# Editing a Nanobody Against the Tsarbombavirus HTH Binding Protein

The starting design is a nanobody that sits against a loop and the adjoining helices of the HTH binding protein from Tsarbombavirus. All structures and binding effects described here are computed, not measured.

Target sequence: MFTMTNKKAAKSTATPKRMKKYRMDKGLTIYDLAKRLGVDHSSICNWENGQKYPRRGNLMALEDVLEASYRELFEDLTPEEIVEIDDRRYKRGQA

Starting nanobody: EVQLVESGGGLVQPGGSLRLSCAASGFTISTYFMAWFRQAPGKEREFVAESNPGGFVAYGASVVGRFTMSRDDSKNTVYLQMNSLRAEDTAVYYCAAVDVRPRTDDYEYWGQGTLVTVSS

Predicted structure:
């Protein structure tokens, strides 16, 4: 199958959401957040990458844990924010 | 008085498409979570899609990639575009609404439903 470029990147479905920044600012891993919400870690991954969007119950739980509105959580990260987040990971020595 | 009125149901062949509408009156959908549910005979009501006031939509696993929910604030109406229909999509489809202010799992308003039949 021709799946090279039409993959996630070509359709922009893999656009990172600001939810990732809010989670990292709270010091939570994907696993930590998944445990708090009672969902599979793949759900967190899908929401942060823009592949899926949570139903209202999980959305409200995200708002409570991350202390931000759904409007803030699901804004796209800017390219600058993506770079900043990557730099935080390098500084923590978690390559 | 609040009303939700679904329309657009009908008989369609597998692989076909239908577009459902849900016209709201008695409130403005702009501050509501709007949702579609469905219920097949002898089965529990199943979540299909939910749109928050910002227009982000969560889909049920059985319909993701095939159904698209949207809002039209100027008509106070939500839609469900159903593509690649399958026999298991046969159900009565219900529109539902709940205000963002109450943090509850329950939907406050429900429509009467529209029947979708997918049959060869």
């Amino acid at each position: 199958m021709f799946t090279m470029t039409n993959k996630k990147a070509a359709k922009s479905t893999a656009t990172p959401k600001r939810m990732k920044k809010y989670r990292m600012d709270k010091g939570l891993t994907i696993y930590d957040l998944a445990k708090r919400l009672g969902v599979d870690h793949s759900s967190i991954c899908n929401w942060e990458n823009g592949q899926k969007y949570p139903r209202r119950g999980n959305l409200m739980a995200l708002e409570d844990v991350l202390e931000a509105s759904y409007r803030e959580l699901f804004e796209d990260l800017t390219p600058e924010e993506i770079v900043e987040i990557d730099d935080r990971r390098y500084k923590r020595g978690q390559a | 008085e609040v009303q939700l009125v679904e329309s657009g149901g009908g008989l369609v062949q597998p692989g076909g498409s239908l577009r459902l509408s849900c016209a709201a009156s008695g409130f403005t959908i702009s501050t509501y979570f709007m949702a579609w549910f469905r219920q097949a005979p002898g089965k529990e009501r199943e979540f299909v899609a939910e749109s928050n006031p910002g227009g982000f939509v969560a889909y049920g696993a059985s319909v993701v990639g095939r159904f698209t929910m949207s809002r039209d604030d100027s008509k106070n109406t939500v839609y469900l575009q159903m593509n690649s229909l399958r026999a298991e999509d046969t159900a009565v489809y219900y529109c539902a609404a709940v205000d963002v202010r109450p943090r509850t799992d329950d939907y406050e308003y429900w429509g009467q439903g529209t029947l979708v039949t997918v049959s060869s």

Numbering runs sequentially along each chain, without an antibody scheme. Residues belong to the nanobody unless marked as the target's.

Framework residues F37 and F47 rest against target R55, while F33 in CDR1, E50 in CDR2 and V98 in CDR3 surround target R56. N52, F56 and A58 in CDR2 meet target Y53, and R103 in CDR3 reaches the acidic target pair E63 and D64. Each round edits the working design, the best so far, and is compared with it.

## CDR3 and the target's R56 helix

P102 in CDR3 has no steady contact with the target. What does P102->R do?

Result: Predicted affinity is higher, and R102 enters the working design. It only grazes target R56 and M60, so the contacts do not explain the gain.

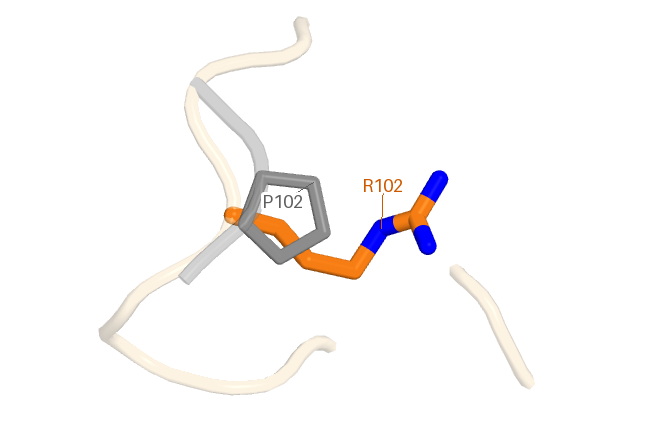
Close-up of P102->R, with the old side chain gray and the new one orange; target residues, blue in other close-ups, are too distant to be drawn. Each close-up shows one of several predicted models, with close polar atoms joined by dashes; some don't hold up in repeat predictions, and the text doesn't count them.

V98 lies against target R56. R103 rests on target M60, hydrogen-bonds to its backbone and forms salt bridges with target E63 and D64. How does V98->S/R103->Y fare?

Result: The pair is computed to be strongly unfavorable, and no reliable binding arrangement emerges. Serine offers less nonpolar surface and tyrosine lacks the positive charge, so either could be responsible.

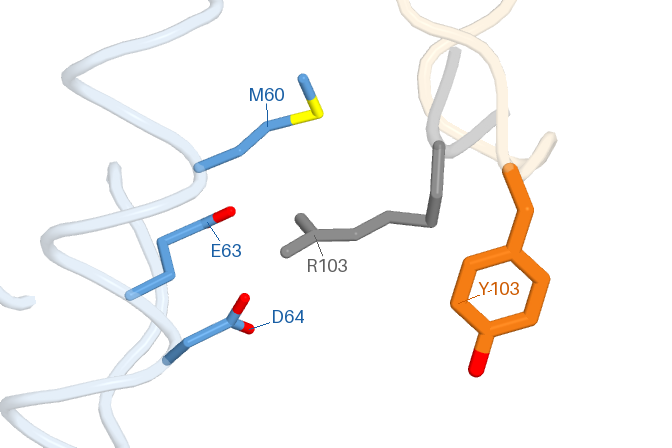
R103->Y laid onto the earlier pose, with target M60, E63 and D64.

## Around the target's tyrosines

N52 hydrogen-bonds to target Y53 and contacts both it and target Y70, which V100 also touches. What follows from N52->L/V100->P?

Result: Predicted affinity is far lower. L52 meets target L59 and Y70, and P100 only brushes target R56. F33 gains target Y70, but A58 loses target Y53. Leucine's inability to keep the hydrogen bond probably contributes.

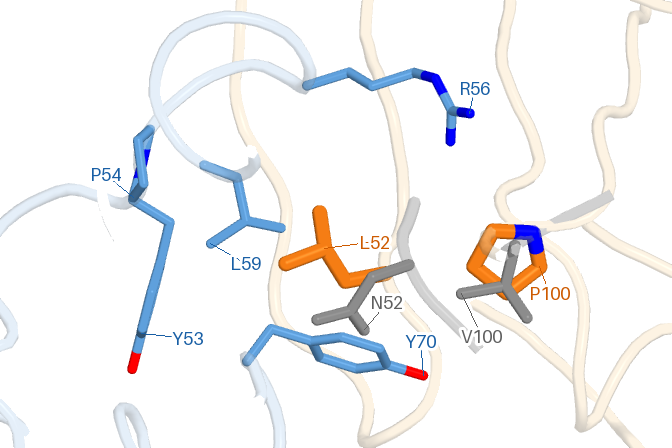
N52->L/V100->P with target Y53, P54, R56, L59 and Y70.

F56 leans on target Y53, while Y107 in CDR3 skims target R55. What is the effect of F56->A/Y107->S?

Result: The edits are predicted to diminish binding. Neither new residue holds a steady contact, and the nanobody sits differently, perhaps because the lost aromatic surface helped orient it.

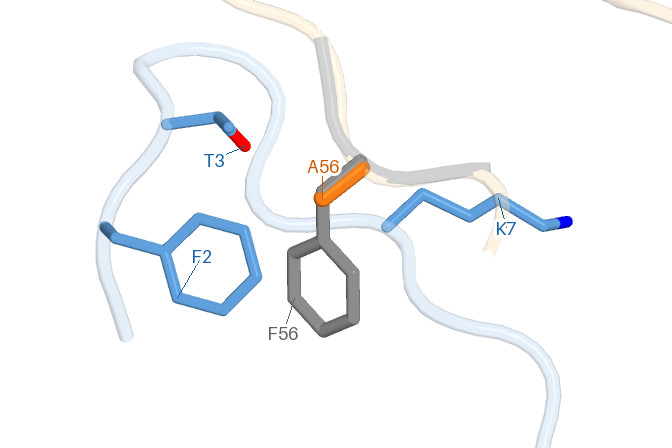
F56->A, with the old binder laid onto the new pose, and target F2, T3 and K7.

## CDR1 and the neighboring loops

F33 covers target R56 and L59, and N52 spans target Y53 and Y70. How does F33->E/N52->W compare?

Result: Predicted affinity is much lower, and the nanobody cannot be placed with confidence. A charge beside a leucine and a bulky ring in a small polar site are both plausible causes.

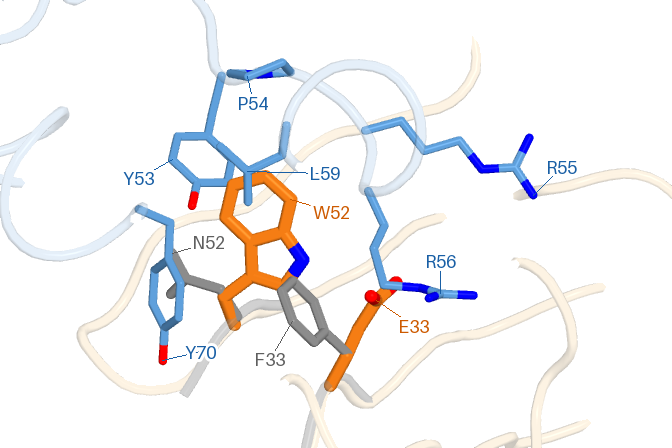
F33->E/N52->W laid onto the earlier pose, with target Y53, R56, L59 and Y70.

With F33 against target R56 and L59, and R103 engaging target M60, E63 and D64, what does F33->W/R103->K do?

Result: This round is computed to be unfavorable. W33 keeps the same partners, but K103 loses the salt bridges and merely grazes target R56 and M60. E50 gains target R55, and V100 loses target Y70. Charge alone may not replace arginine's reach and forked tip, although the tryptophan could share the blame.

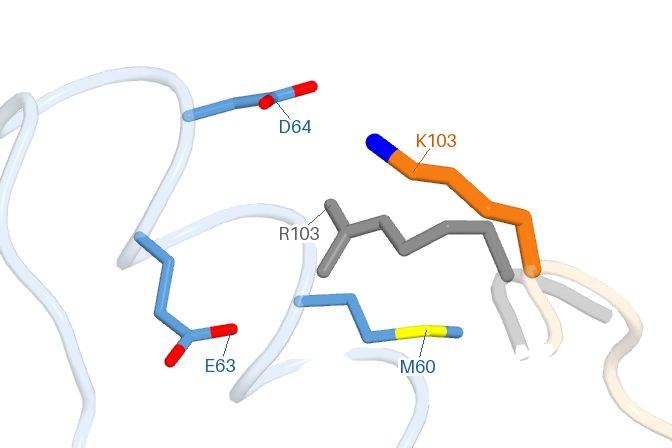
R103->K with target M60, E63 and D64.

G54 in CDR2 has no steady partner, and V100 rests against target Y70. What happens with G54->T/V100->A?

Result: The pair is predicted to boost binding, and both edits are carried forward. T54 lies against target R71, while A100 only skims target Y70. F33 now reaches that tyrosine, and F56 reaches target K17. The added packing may explain the gain, but neither edit is tested alone.

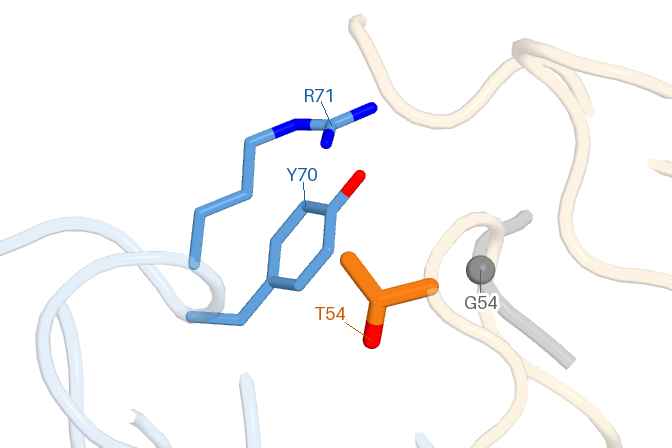
G54->T with target Y70 and R71.

F33 now touches target R56, L59 and Y70, and the backbone of T104 hydrogen-bonds to target R56. How does F33->R/T104->D fare?

Result: Predicted affinity is far lower, with no dependable pose. R33 would bring positive charge beside target R56, a likely penalty, and D104 might also disturb CDR3.

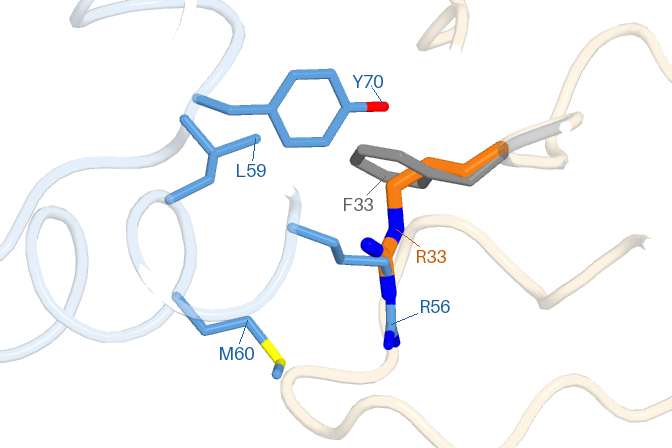
F33->R laid onto the earlier pose, with target R56, L59, M60 and Y70.

## CDR3 near target M60

A100 lightly touches target Y70, while R103 holds target M60, E63 and D64. What comes of A100->Y/R103->H?

Result: The combination is computed to be highly unfavorable, and its placement is uncertain. Histidine, shorter and mostly neutral, probably cannot sustain the salt bridges, and tyrosine may crowd its neighbors.

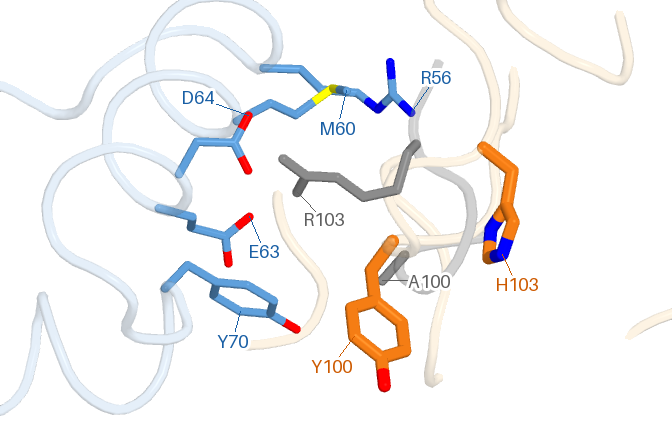
A100->Y/R103->H with target R56, M60, E63, D64 and Y70.

G55 brushes target A9, A10 and K11, and D105 now only brushes target G57 and M60. What does G55->R/D105->G do?

Result: Predicted affinity is about the same, so the working design stands. The new arginine finds no steady partner, and G105 just reaches target M60. Both side chains appear peripheral.

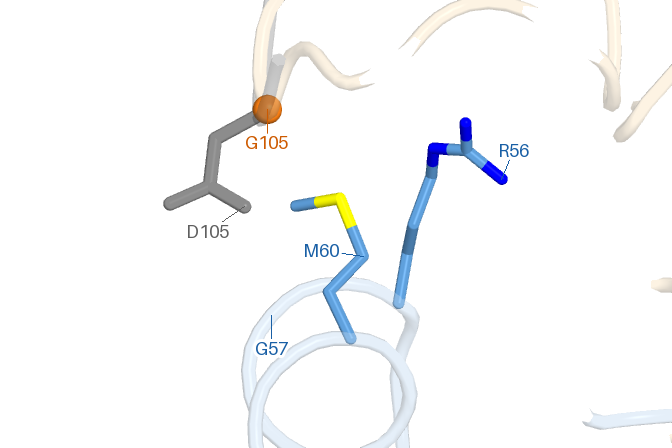
D105->G with target R56, G57 and M60.

## CDR2 and target Y53

N52 contacts target Y53 and Y70, with a hydrogen bond to the former. What is the effect of N52->I?

Result: The edit is predicted to diminish binding sharply. I52 keeps target Y70 but loses target Y53 altogether. Because nothing else is edited, this suggests that a nonpolar side chain of similar size cannot replace asparagine's hydrogen-bonding amide.

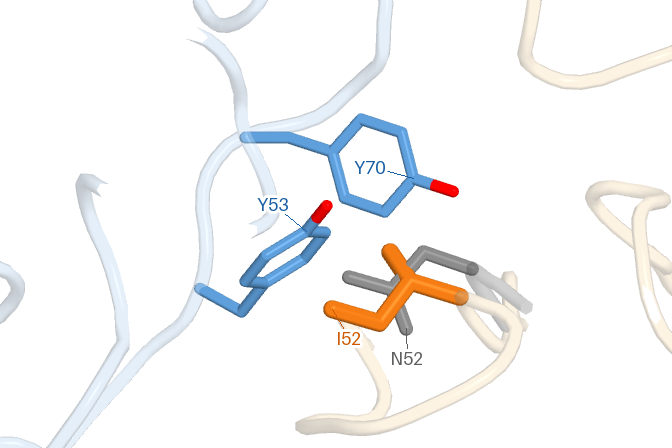
N52->I with target Y53 and Y70.

A58 sits against target Y53 and R55, and V98 against target R56. How does A58->S/V98->I compare?

Result: The pair is computed to be roughly neutral and is not kept. S58 still meets target R55 and hydrogen-bonds to the backbone of target Y53, while I98 stays on target R56. The new bond may simply offset lost packing.

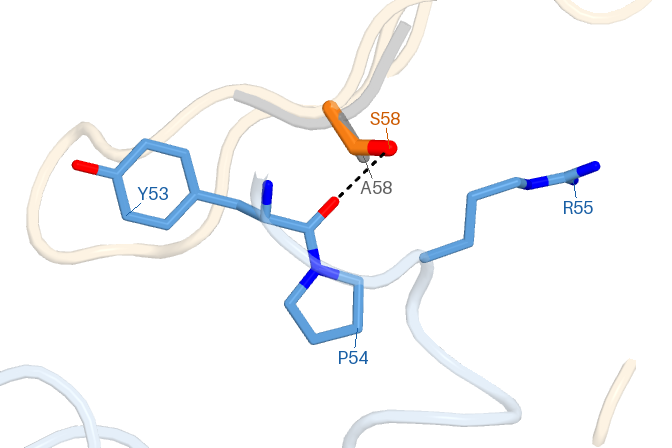
A58->S with target Y53, P54 and R55.

N52 engages target Y53 and Y70, and R103 engages target M60, E63 and D64. What follows from N52->L/R103->L?

Result: Predicted affinity is much lower, and no trustworthy pose is found. Leucine side chains form neither hydrogen bonds nor salt bridges, so both polar anchors are presumably gone.

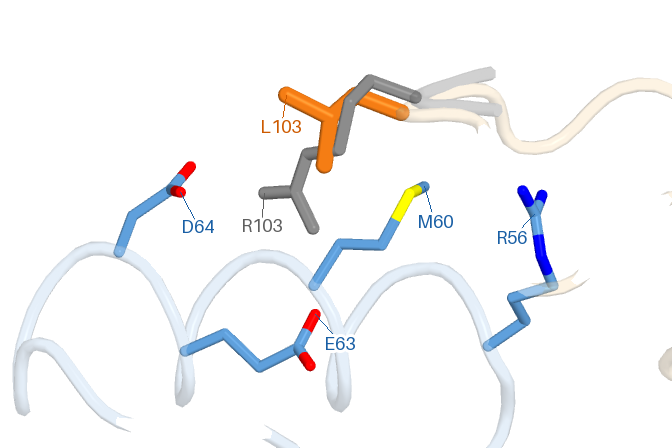
R103->L laid onto the earlier pose, with target R56, M60, E63 and D64.

## The CDR2 tip and the target's Y70 helix

G55 skims target A9, A10 and K11, while F56 contacts target K17 and Y53. What happens with G55->M/F56->L?

Result: Predicted affinity is essentially unchanged, and neither edit is adopted. M55 has no lasting contact, and L56 lies against target Y53 and F74. Position 56 apparently does not require an aromatic ring.

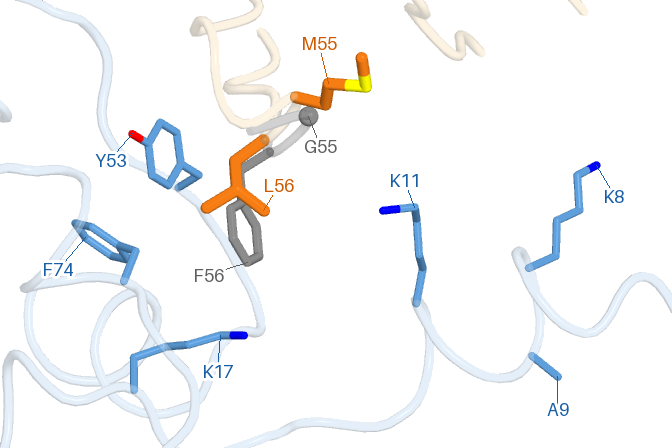
G55->M/F56->L with target K8, A9, K11, K17, Y53 and F74.

T54 rests against target R71. What does T54->W do?

Result: The edit is computed to be strongly unfavorable. W54 touches target Y70 and R71, but P53 loses target Y70 and F56 loses target K17. The large ring seems to make its contacts at its neighbors' expense.

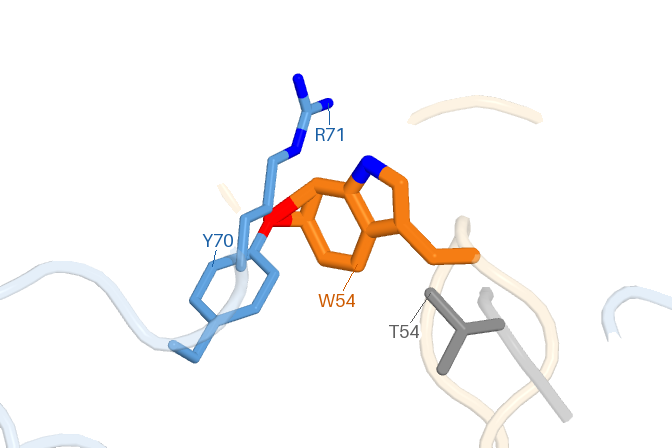
T54->W with target Y70 and R71.

F56 meets target K17 and Y53, and D105 grazes target G57 and M60. How does F56->Q/D105->S fare?

Result: Predicted affinity is higher, and both edits join the working design. Q56 stays against target Y53 and adds a hydrogen bond to the backbone of target F74, while S105 only brushes target M60. That bond is a plausible source of the gain, though the serine's share is unknown.

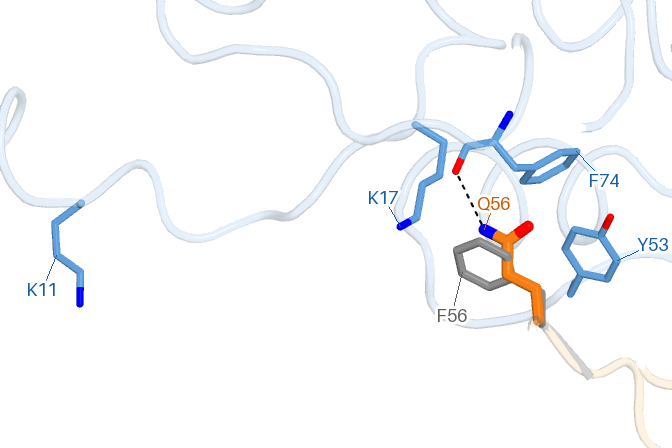
F56->Q with target K11, K17, Y53 and F74.

## Around target R56 and Y70

E50 lies against target R56 and hydrogen-bonds to its backbone. The backbone of R102 now bonds to that residue too. What is the effect of E50->T/R102->K?

Result: The pair is predicted to diminish binding greatly, leaving no reliable pose. Lysine could still offer the backbone bond, so losing glutamate's reach and negative charge is the likelier cause, though it is not isolated.

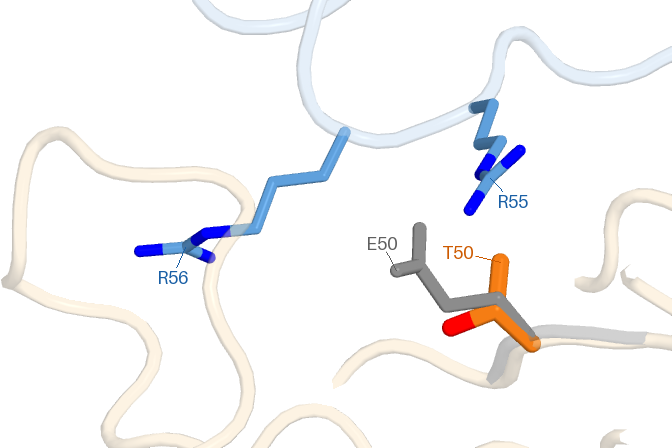
E50->T laid onto the earlier pose, with target R55 and R56.

F33 contacts target R56, L59 and Y70. How does F33->M compare?

Result: Predicted affinity is lower. M33 retains only target R56, and V98 loses its contact with that residue. A flexible chain probably fills this space less well than a flat ring.

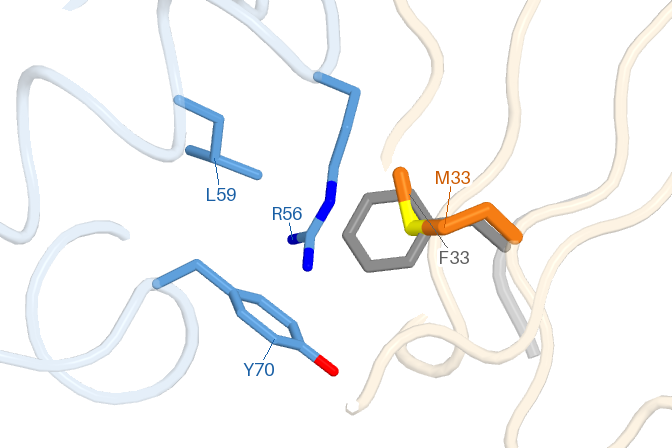
F33->M with target R56, L59 and Y70.

P53 in CDR2 leans on target Y70, and S105 skims target M60. What comes of P53->R/S105->P?

Result: The round is computed to be highly unfavorable. Neither new residue keeps a steady contact, and the nanobody shifts. Proline restricts the backbone, so removing one and adding another may reshape either loop.

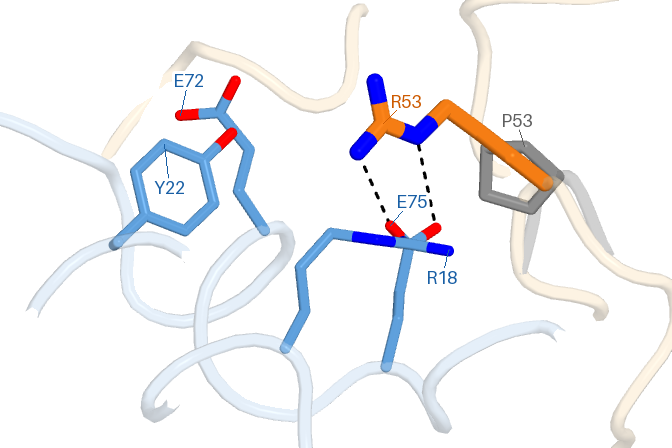
P53->R, with the old binder laid onto the new pose, and target R18, Y22, E72 and E75.

## The whole interface

The best design carries G54->T/F56->Q/V100->A/P102->R/D105->S. Its predicted affinity is far higher than the starting design's, and its interface is modelled with confidence.

Final nanobody: EVQLVESGGGLVQPGGSLRLSCAASGFTISTYFMAWFRQAPGKEREFVAESNPTGQVAYGASVVGRFTMSRDDSKNTVYLQMNSLRAEDTAVYYCAAVDARRRTSDYEYWGQGTLVTVSS

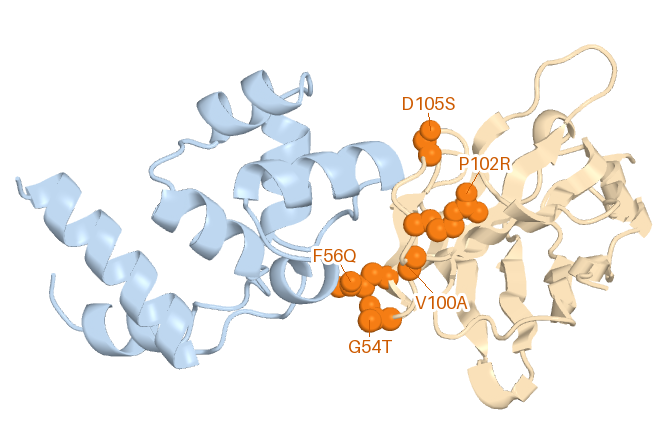
The final complex, with the target pale blue, the binder pale orange and side chains that differ from the start as orange spheres.

The predictions favor a binder that encloses target R56, using phenylalanine at 33, glutamate at 50, a branched nonpolar residue at 98, and backbone hydrogen bonds from D99, R102 and T104. On one side, they favor arginine at 103 for target E63 and D64. On the other, they favor asparagine at 52 for target Y53, with F47 and a small residue at 58 against target R55.

At the CDR2 tip, the preferred combination is proline at 53 against target Y70, a modest threonine at 54 against target R71, and glutamine at 56 reaching the backbone of target F74. Positions 55 and 105 appear more tolerant, though proline at 105 is suspect.

Single edits argue against isoleucine at 52, tryptophan at 54 and methionine at 33. With less certainty, since the edits come in pairs, the predictions also favor avoiding a charge at 33, a shortened side chain at 50, alanine at 56, and replacement of P53 or R103.